Editing a helical minibinder against a fungal RlpA-like protein

The starting design is an 89-residue helical minibinder, and its target is an RlpA-like double-psi beta-barrel protein from Leotiomycetes. Every structure and every verdict on binding here comes from prediction rather than measurement.

Target sequence: MKITNFLYGVVAAIALLSGTADAISGVATYYSQQDAAGSCGVYHHDNEYIVALGYGWGHNSYCGRRVNIRNPKNGRFIQAVVADTCPGCEKTKLDVSEGLYVALVGELGLDPFAIDWNFA

Starting design: GILREVLEEAKEELKEKYRDFLERFELEEDLDELFEELMEARSKEEIYDVIHEAFKVMAEGLEKADKEILRRMAHILFKAIDEAIAEMQ

Predicted starting complex, target first:
């Protein structure tokens, strides 16, 4: 039962705990730029990996910062860049580009989706 | 002051540009109420709290495409407010 796969499971669990020490448990929703620049003032295509932060982080205070995003259900890990502001989003929520959402979840479907994330 | 003038101009711009949207979703009163609260806000934190709550309420029940319109409206408002706050400092 636990011989060979137990060792890999233990290592994976330790890495997850270490990697999530400062992680924020939140949710992801998705949006389209629709040919407009976000609040940071730079246009991004919908297939780029960008996020919008709630104003609780300060207006535009994190433009250009990298974020690490983890999908706990499938183990995917994606880095993205803060490029926008999400009106009405709580501090733990990320509103992400459509391409980033597909990369994390596998498809554009119903949101929100549970994630863990942290600033890099 | 400067903030009141900027807010009045932003409100008129939003009402003109997004008239059909506001009528369709019956959001004219919500928008009026938002601007009344913004005129009474006394700190930067209070301004952001008012905007966050208002747009959360307005977005309830909207489809994603319509929420994107609200985001564009919010960006117009934030730009106007940021410029006004910068001039006051």
């Amino acid at each position: 039962m636990k011989i060979t796969n137990f060792l890999y499971g233990v290592v994976a669990a330790i890495a997850l705990l270490s990697g999530t020490a400062d992680a924020i448990s939140g949710v992801a929703t998705y949006y389209s730029q629709q040919d407009a620049a976000g609040s940071c003032g730079v246009y991004h295509h919908d297939n780029e990996y960008i996020v919008a932060l709630g104003y609780g982080w300060g207006h535009n205070s994190y433009c250009g910062r990298r974020v690490n995003i983890r999908n706990p259900k499938n183990g995917r890990f994606i880095q993205a860049v803060v490029a926008d502001t999400c009106p009405g989003c709580e501090k733990t929520k990320l509103d992400v580009s459509e391409g980033l959402y597909v990369a994390l979840v596998g498809e554009l479907g119903l949101d929100p989706f549970a994630i863990d994330w942290n600033f890099a | 002051g400067i903030l009141r003038e900027v807010l009045e101009e932003a409100k008129e711009e939003l009402k003109e540009k997004y008239r059909d949207f506001l009528e369709r979703f019956e959001l004219e009163e919500d928008l009026d109420e938002l601007f009344e609260e913004l005129m009474e806000a006394r700190s930067k934190e209070e301004i952001y709290d008012v905007i966050h709550e208002a747009f959360k309420v307005m977005a309830e029940g909207l489809e994603k495409a319509d929420k994107e319109i609200l985001r564009r409206m919010a960006h117009i408002l934030f730009k106007a407010i940021d410029e006004a706050i910068a001039e006051m400092q």

The binder meets the target with its third and fourth helices. On helix 3, Tyr48, His52 and Phe55 cover the target's Tyr55, His59, Pro87 and Gly88. On helix 4, Lys64 and Arg71 form salt bridges with the target's Asp111 and Asp95, respectively. Farther along, His75 hydrogen-bonds to the target's Asp84, while Phe78 and Asp82 meet its His59.

1. Glu26 to Gly and Phe78 to Glu are together predicted to strengthen binding. Position 26 lies in a binder loop, away from the interface. On helix 4, Phe78 rests against the target's His59 and Pro87, whereas Glu78 stays by His59 and hydrogen-bonds to the target's Tyr55. That polar link may explain the gain, though neither edit is tested alone. The pair is carried forward as the current lead.

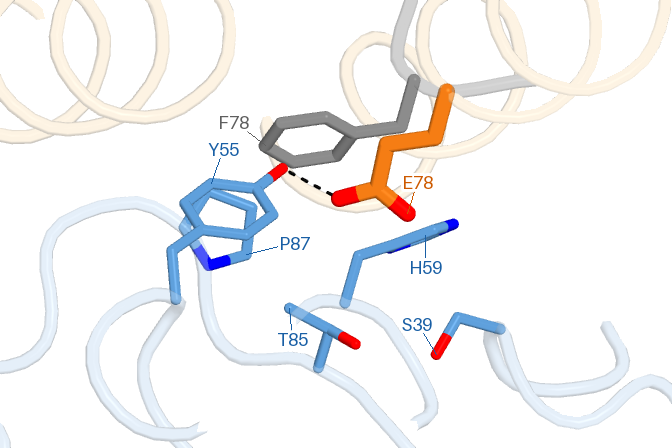
Phe78 to Glu near the target's Tyr55, His59 and Pro87, with the old side chain gray, the new one orange and target residues blue. Here and below, any dashes link polar atoms that lie close in one sampled model; the description keeps to bonds found in a majority of the models.

2. Asp66 to Gln is strongly disfavored by the calculation. No reliable bound arrangement emerges. Asp66, on helix 4, has no lasting contact with the target, so the contacts do not explain the drop.

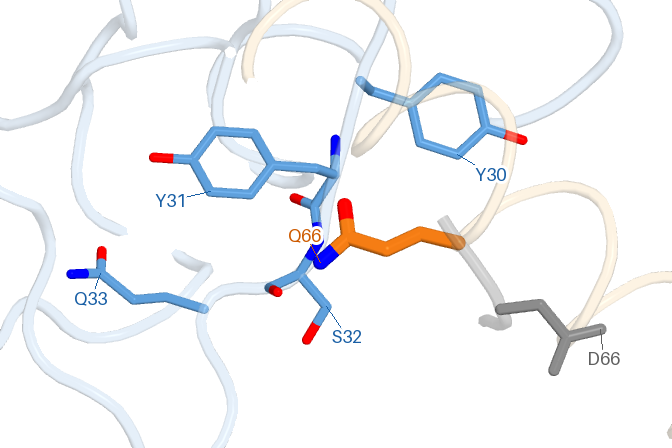
Asp66 to Gln, overlaid on the earlier pose, near the target's Tyr30, Tyr31 and Ser32.

3. Arg72 to Leu with Asp82 to Tyr is predicted to weaken binding sharply. In the current lead, these helix 4 residues reach the target's Ala36 and His59, respectively, with Asp82 making a hydrogen bond. The variant cannot be placed with confidence, and either lost charge could be responsible.

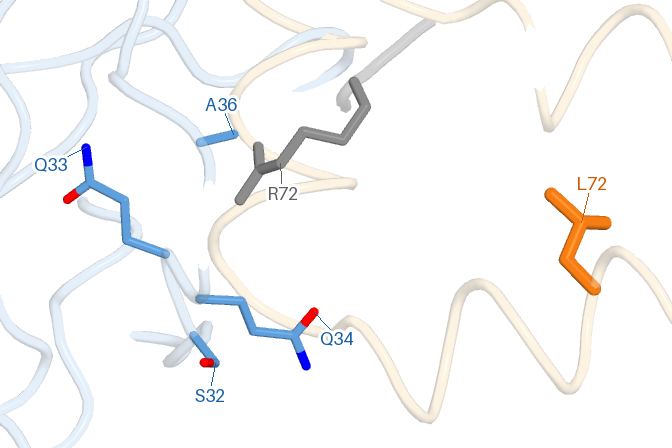
Arg72 to Leu, overlaid on the earlier pose, near the target's Gln34 and Ala36.

4. Glu68 to Met leaves predicted binding about level. On helix 4, Glu68 hydrogen-bonds to the target's Gln34 and Ser32 backbone. Met gives up these bonds but keeps touching the target's Tyr31, and the binder's Arg71 gains a salt bridge with the target's Asp84. The lost bonds appear dispensable or offset. The edit is not kept.

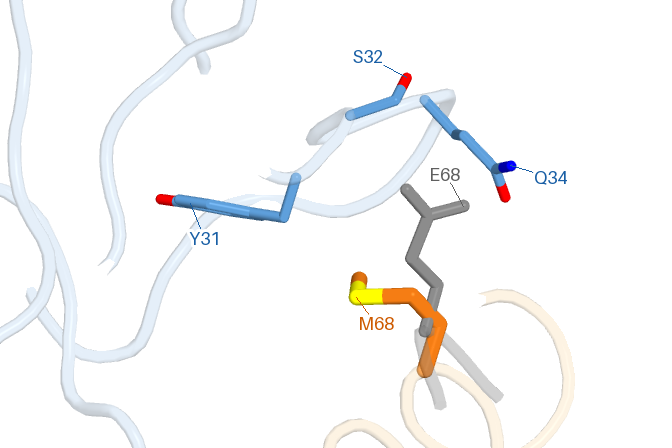
Glu68 to Met beside the target's Tyr31, Ser32 and Gln34.

5. The calculation is essentially indifferent to His52 to Asn plus Lys64 to Arg. Asn52 trades contact with the target's Cys89 for Tyr55 and hydrogen-bonds to its Gly88 backbone. Arg64, still positive, preserves the salt bridge to the target's Asp111 and the bond to its Tyr30 backbone. The current lead stays.

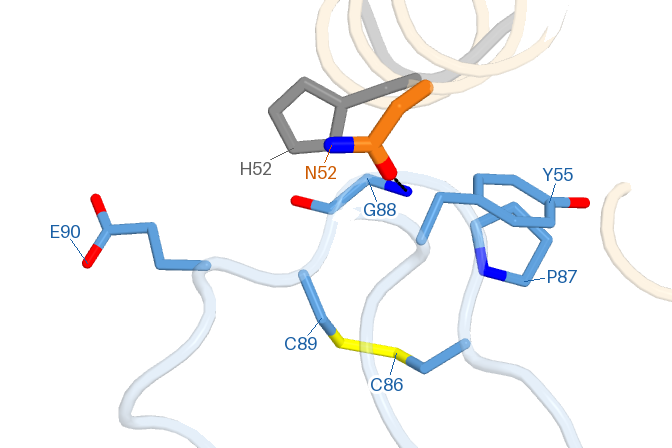
His52 to Asn near the target's Tyr55, Gly88 and Cys89.

6. Combining Phe55 to Met, Glu68 to Lys and Glu78 to Ile is heavily disfavored by the calculation. The edits remove a ring from the target's Pro87, reverse a charge near its Gln34 and eliminate the hydrogen bond to its Tyr55. With no dependable model of the complex, their effects cannot be separated.

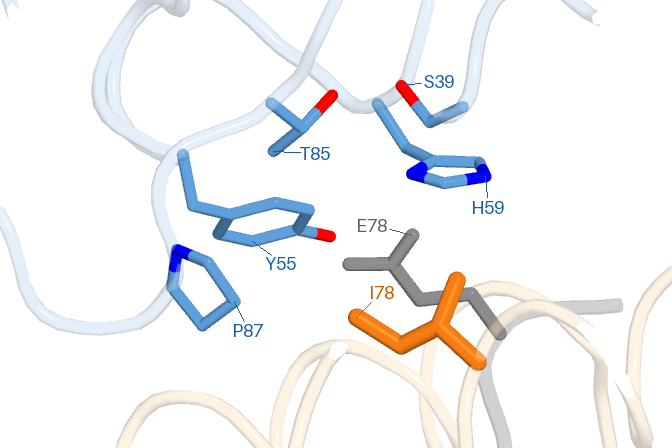
Glu78 to Ile near the target's Tyr55, His59 and Pro87.

7. Phe55 to Val, Lys64 to Arg and Arg72 to Glu together are predicted to weaken binding greatly. The binder's placement is again uncertain. Arg64 was tolerated in round 5, so suspicion falls more on the smaller side chain facing the target's Pro87 or the charge reversal beside its Ala36.

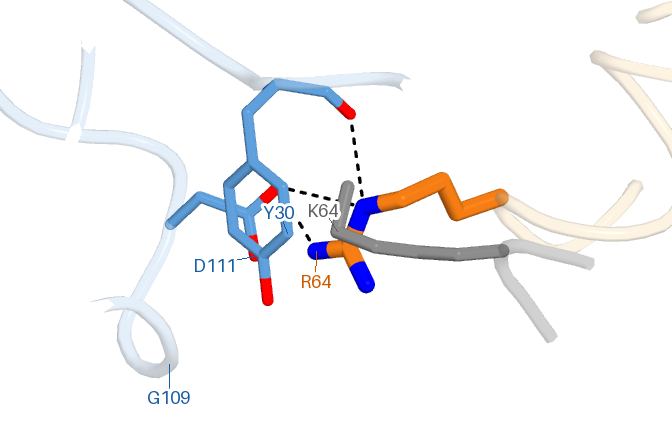
Lys64 to Arg near the target's Tyr30 and Asp111.

8. Tyr48 to Trp is favored by the calculation. Both rings lie against the target's Tyr55 and His59, and the broader indole may cover this aromatic patch more fully. Along helix 3, His52 picks up the target's Tyr55 and Glu90, and Lys56 reaches its Gly88. Trp48 joins the current lead.

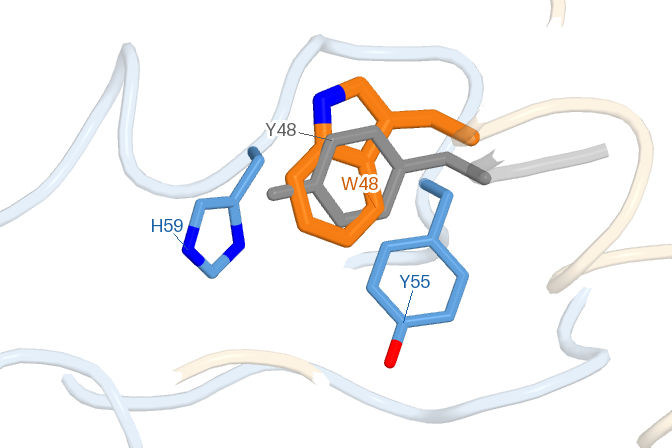
Tyr48 to Trp beside the target's Tyr55 and His59.

9. Asp82 to His is predicted to weaken binding by a wide margin. Yet His82 keeps the hydrogen bond to the target's His59 and also rests against it, while the binder's His52 loses the target's Glu90. The contacts offer little explanation. A small acid may simply suit His59 better than a ring, which would also fit Tyr82 in round 3.

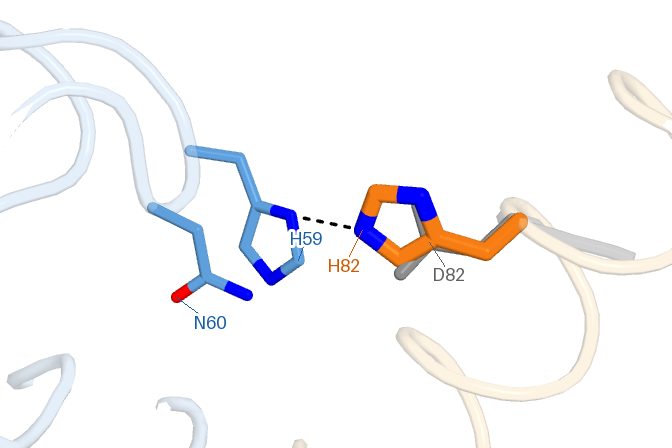
Asp82 to His beside the target's His59 and Asn60.

10. The calculation disfavors the trio of Trp48 to Tyr, His52 to Asn and Glu68 to Gln. Tyr48 keeps the same partners, Asn52 loses the target's Glu90, and Gln68 loses its Gln34 while still bonding to its Ser32 backbone. Undoing round 8 may contribute, but no edit is isolated.

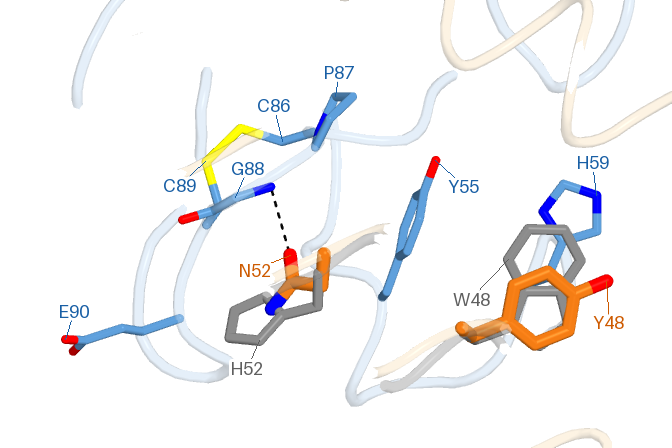
His52 to Asn and Trp48 to Tyr near the target's Tyr55, His59, Gly88 and Glu90.

11. Glu68 to Met, Ile69 to Lys and His75 to Lys, all on helix 4, are predicted to strengthen binding substantially. Met68 only grazes the target's Ser32, and position 69 has no regular partner before or after. His75 touches the target's Ser39 and hydrogen-bonds to its Asp84. Lys75 instead forms a salt bridge with Asp84, bonds to the side chain and backbone of the target's Thr85, and lies along its Pro87. A flexible, positive side chain suits this acidic, polar site, making Lys75 the likeliest contributor, though it is not tested alone. All three edits enter the current lead.

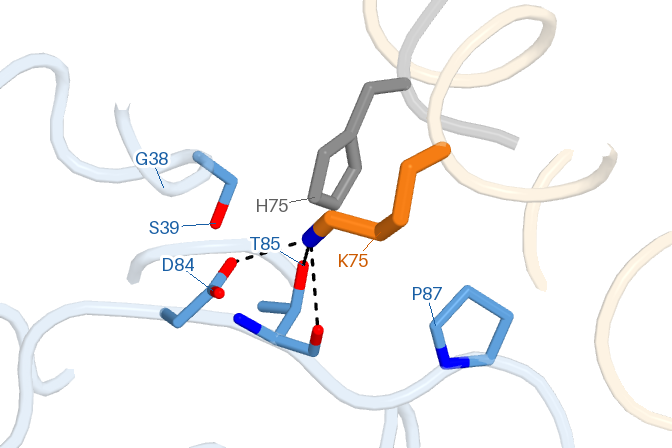
His75 to Lys near the target's Ser39, Asp84, Thr85 and Pro87.

12. Trp48 to Tyr with His52 to Ser is disfavored by the calculation. Tyr48 still meets the target's Tyr55 and His59. Ser52 touches that Tyr55 and bonds to the target's Gly88 backbone, but it loses Glu90, perhaps for lack of reach.

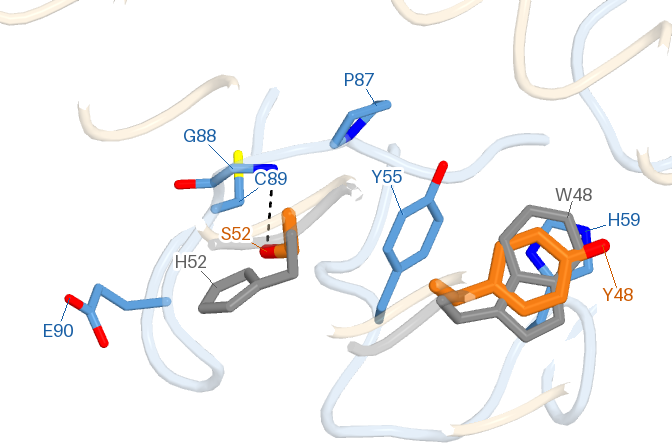
His52 to Ser and Trp48 to Tyr near the target's Tyr55, His59, Gly88 and Glu90.

13. Leu34 to Met alongside His52 to Ser is predicted to weaken binding markedly. Position 34, on helix 2, stays clear of the target. Ser52 retains neither of the histidine's partners, the target's Gly88 and Glu90, and touches only its Tyr55. Ser52 is common to this loss and the previous one, although Met34 could also act through the binder's fold.

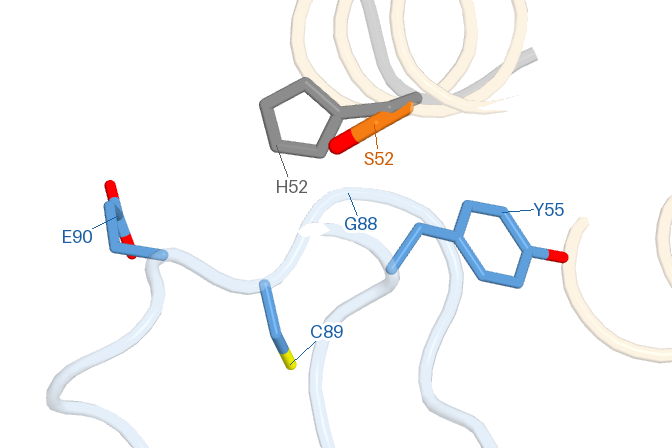
His52 to Ser near the target's Tyr55, Gly88 and Glu90.

14. The calculation strongly disfavors Trp48 to Tyr paired with Lys67 to Met. Position 67, on helix 4, holds no stable contact in either form. Tyr48 keeps the target's His59 but not its Tyr55, and the binder's His52 and Lys56 both leave the target's Gly88. Helix 3 seems less well seated, for reasons the contacts leave unclear.

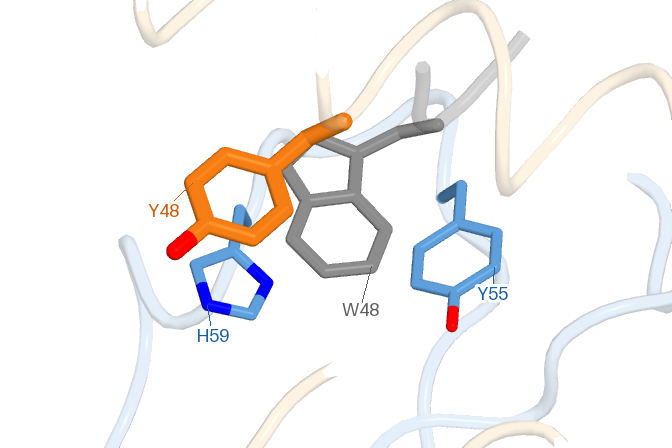
Trp48 to Tyr beside the target's Tyr55 and His59.

15. Trp48 to Tyr alone makes little difference to predicted binding. Either ring meets the target's Tyr55 and His59, so the advantage of Trp in round 8 seems to depend on the surrounding design. This points to Ser52 and Met67, alone or with Tyr48, as the trouble in rounds 12 and 14. Trp48 stays.

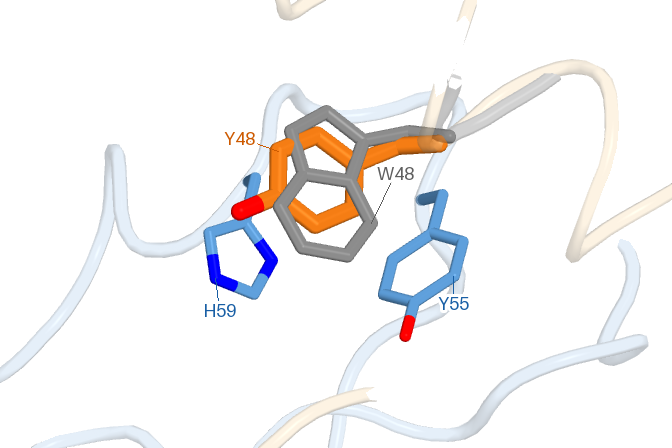
Trp48 to Tyr as a single edit, with the target's Tyr55 and His59.

16. Arg72 to Tyr with Glu78 to Thr is predicted to weaken binding considerably. Tyr72 touches the target's Gln34 without the hydrogen bond that Arg makes. The short Thr78 loses the glutamate's bonds to the target's Tyr55 and Thr85 and only skims the surface. The binder's Lys56 also loses its salt bridge to the target's Glu90. Either edit could be responsible.

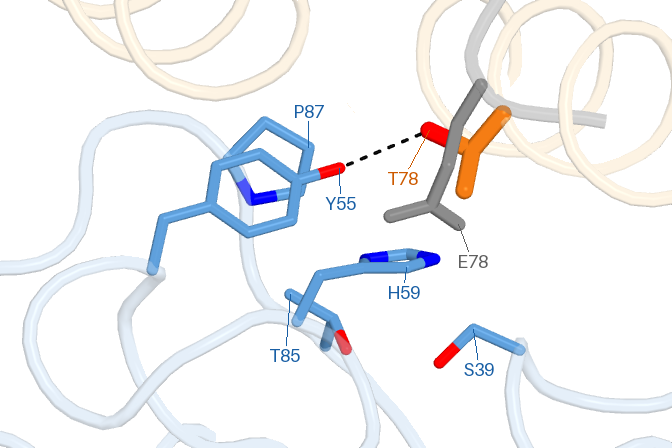
Glu78 to Thr near the target's Tyr55, His59 and Thr85.

The best design overall comes from round 11, and the calculation strongly favors it over the start, with a confidently modelled interface. It carries Glu26 to Gly, Tyr48 to Trp, Glu68 to Met, Ile69 to Lys, His75 to Lys and Phe78 to Glu.

Final design: GILREVLEEAKEELKEKYRDFLERFGLEEDLDELFEELMEARSKEEIWDVIHEAFKVMAEGLEKADKMKLRRMAKILEKAIDEAIAEMQ

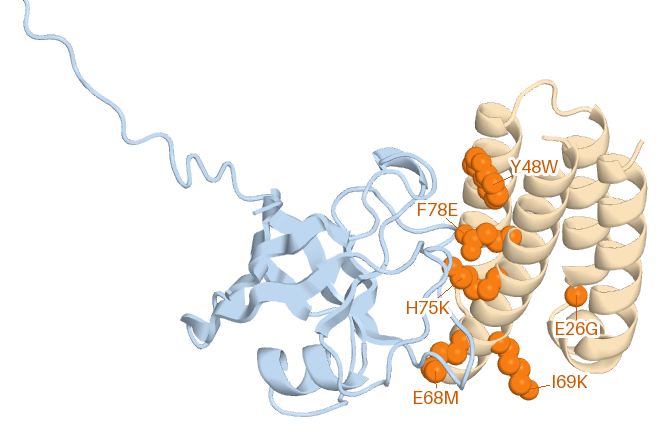
The final complex, with the target pale blue, the binder pale orange and side chains that differ from the start as orange spheres.

For this target, the predictions favor positive side chains facing its acids: binder Lys56 at Glu90, Lys or Arg at 64 for Asp111, Arg71 at Asp84 and Asp95, and Lys75 at Asp84 and Thr85. Around the target's Tyr55 and His59, they favor an aromatic ring at binder position 48, supported by Ile51, plus Glu78 and Asp82 as hydrogen-bonding partners. The binder's His52 covers the target's Gly88 and Glu90, its small Ala74 sits against Pro87, and its Arg72 bonds to Gln34. Position 68 accepts Glu or Met.

The predictions argue against Ser at binder position 52 and rings at 82. Variants replacing the binder's Phe55, Arg72 or Glu78 also fare poorly, though always with other edits present. Asp66 and Lys67 look best left alone, even though neither keeps a steady contact with the target.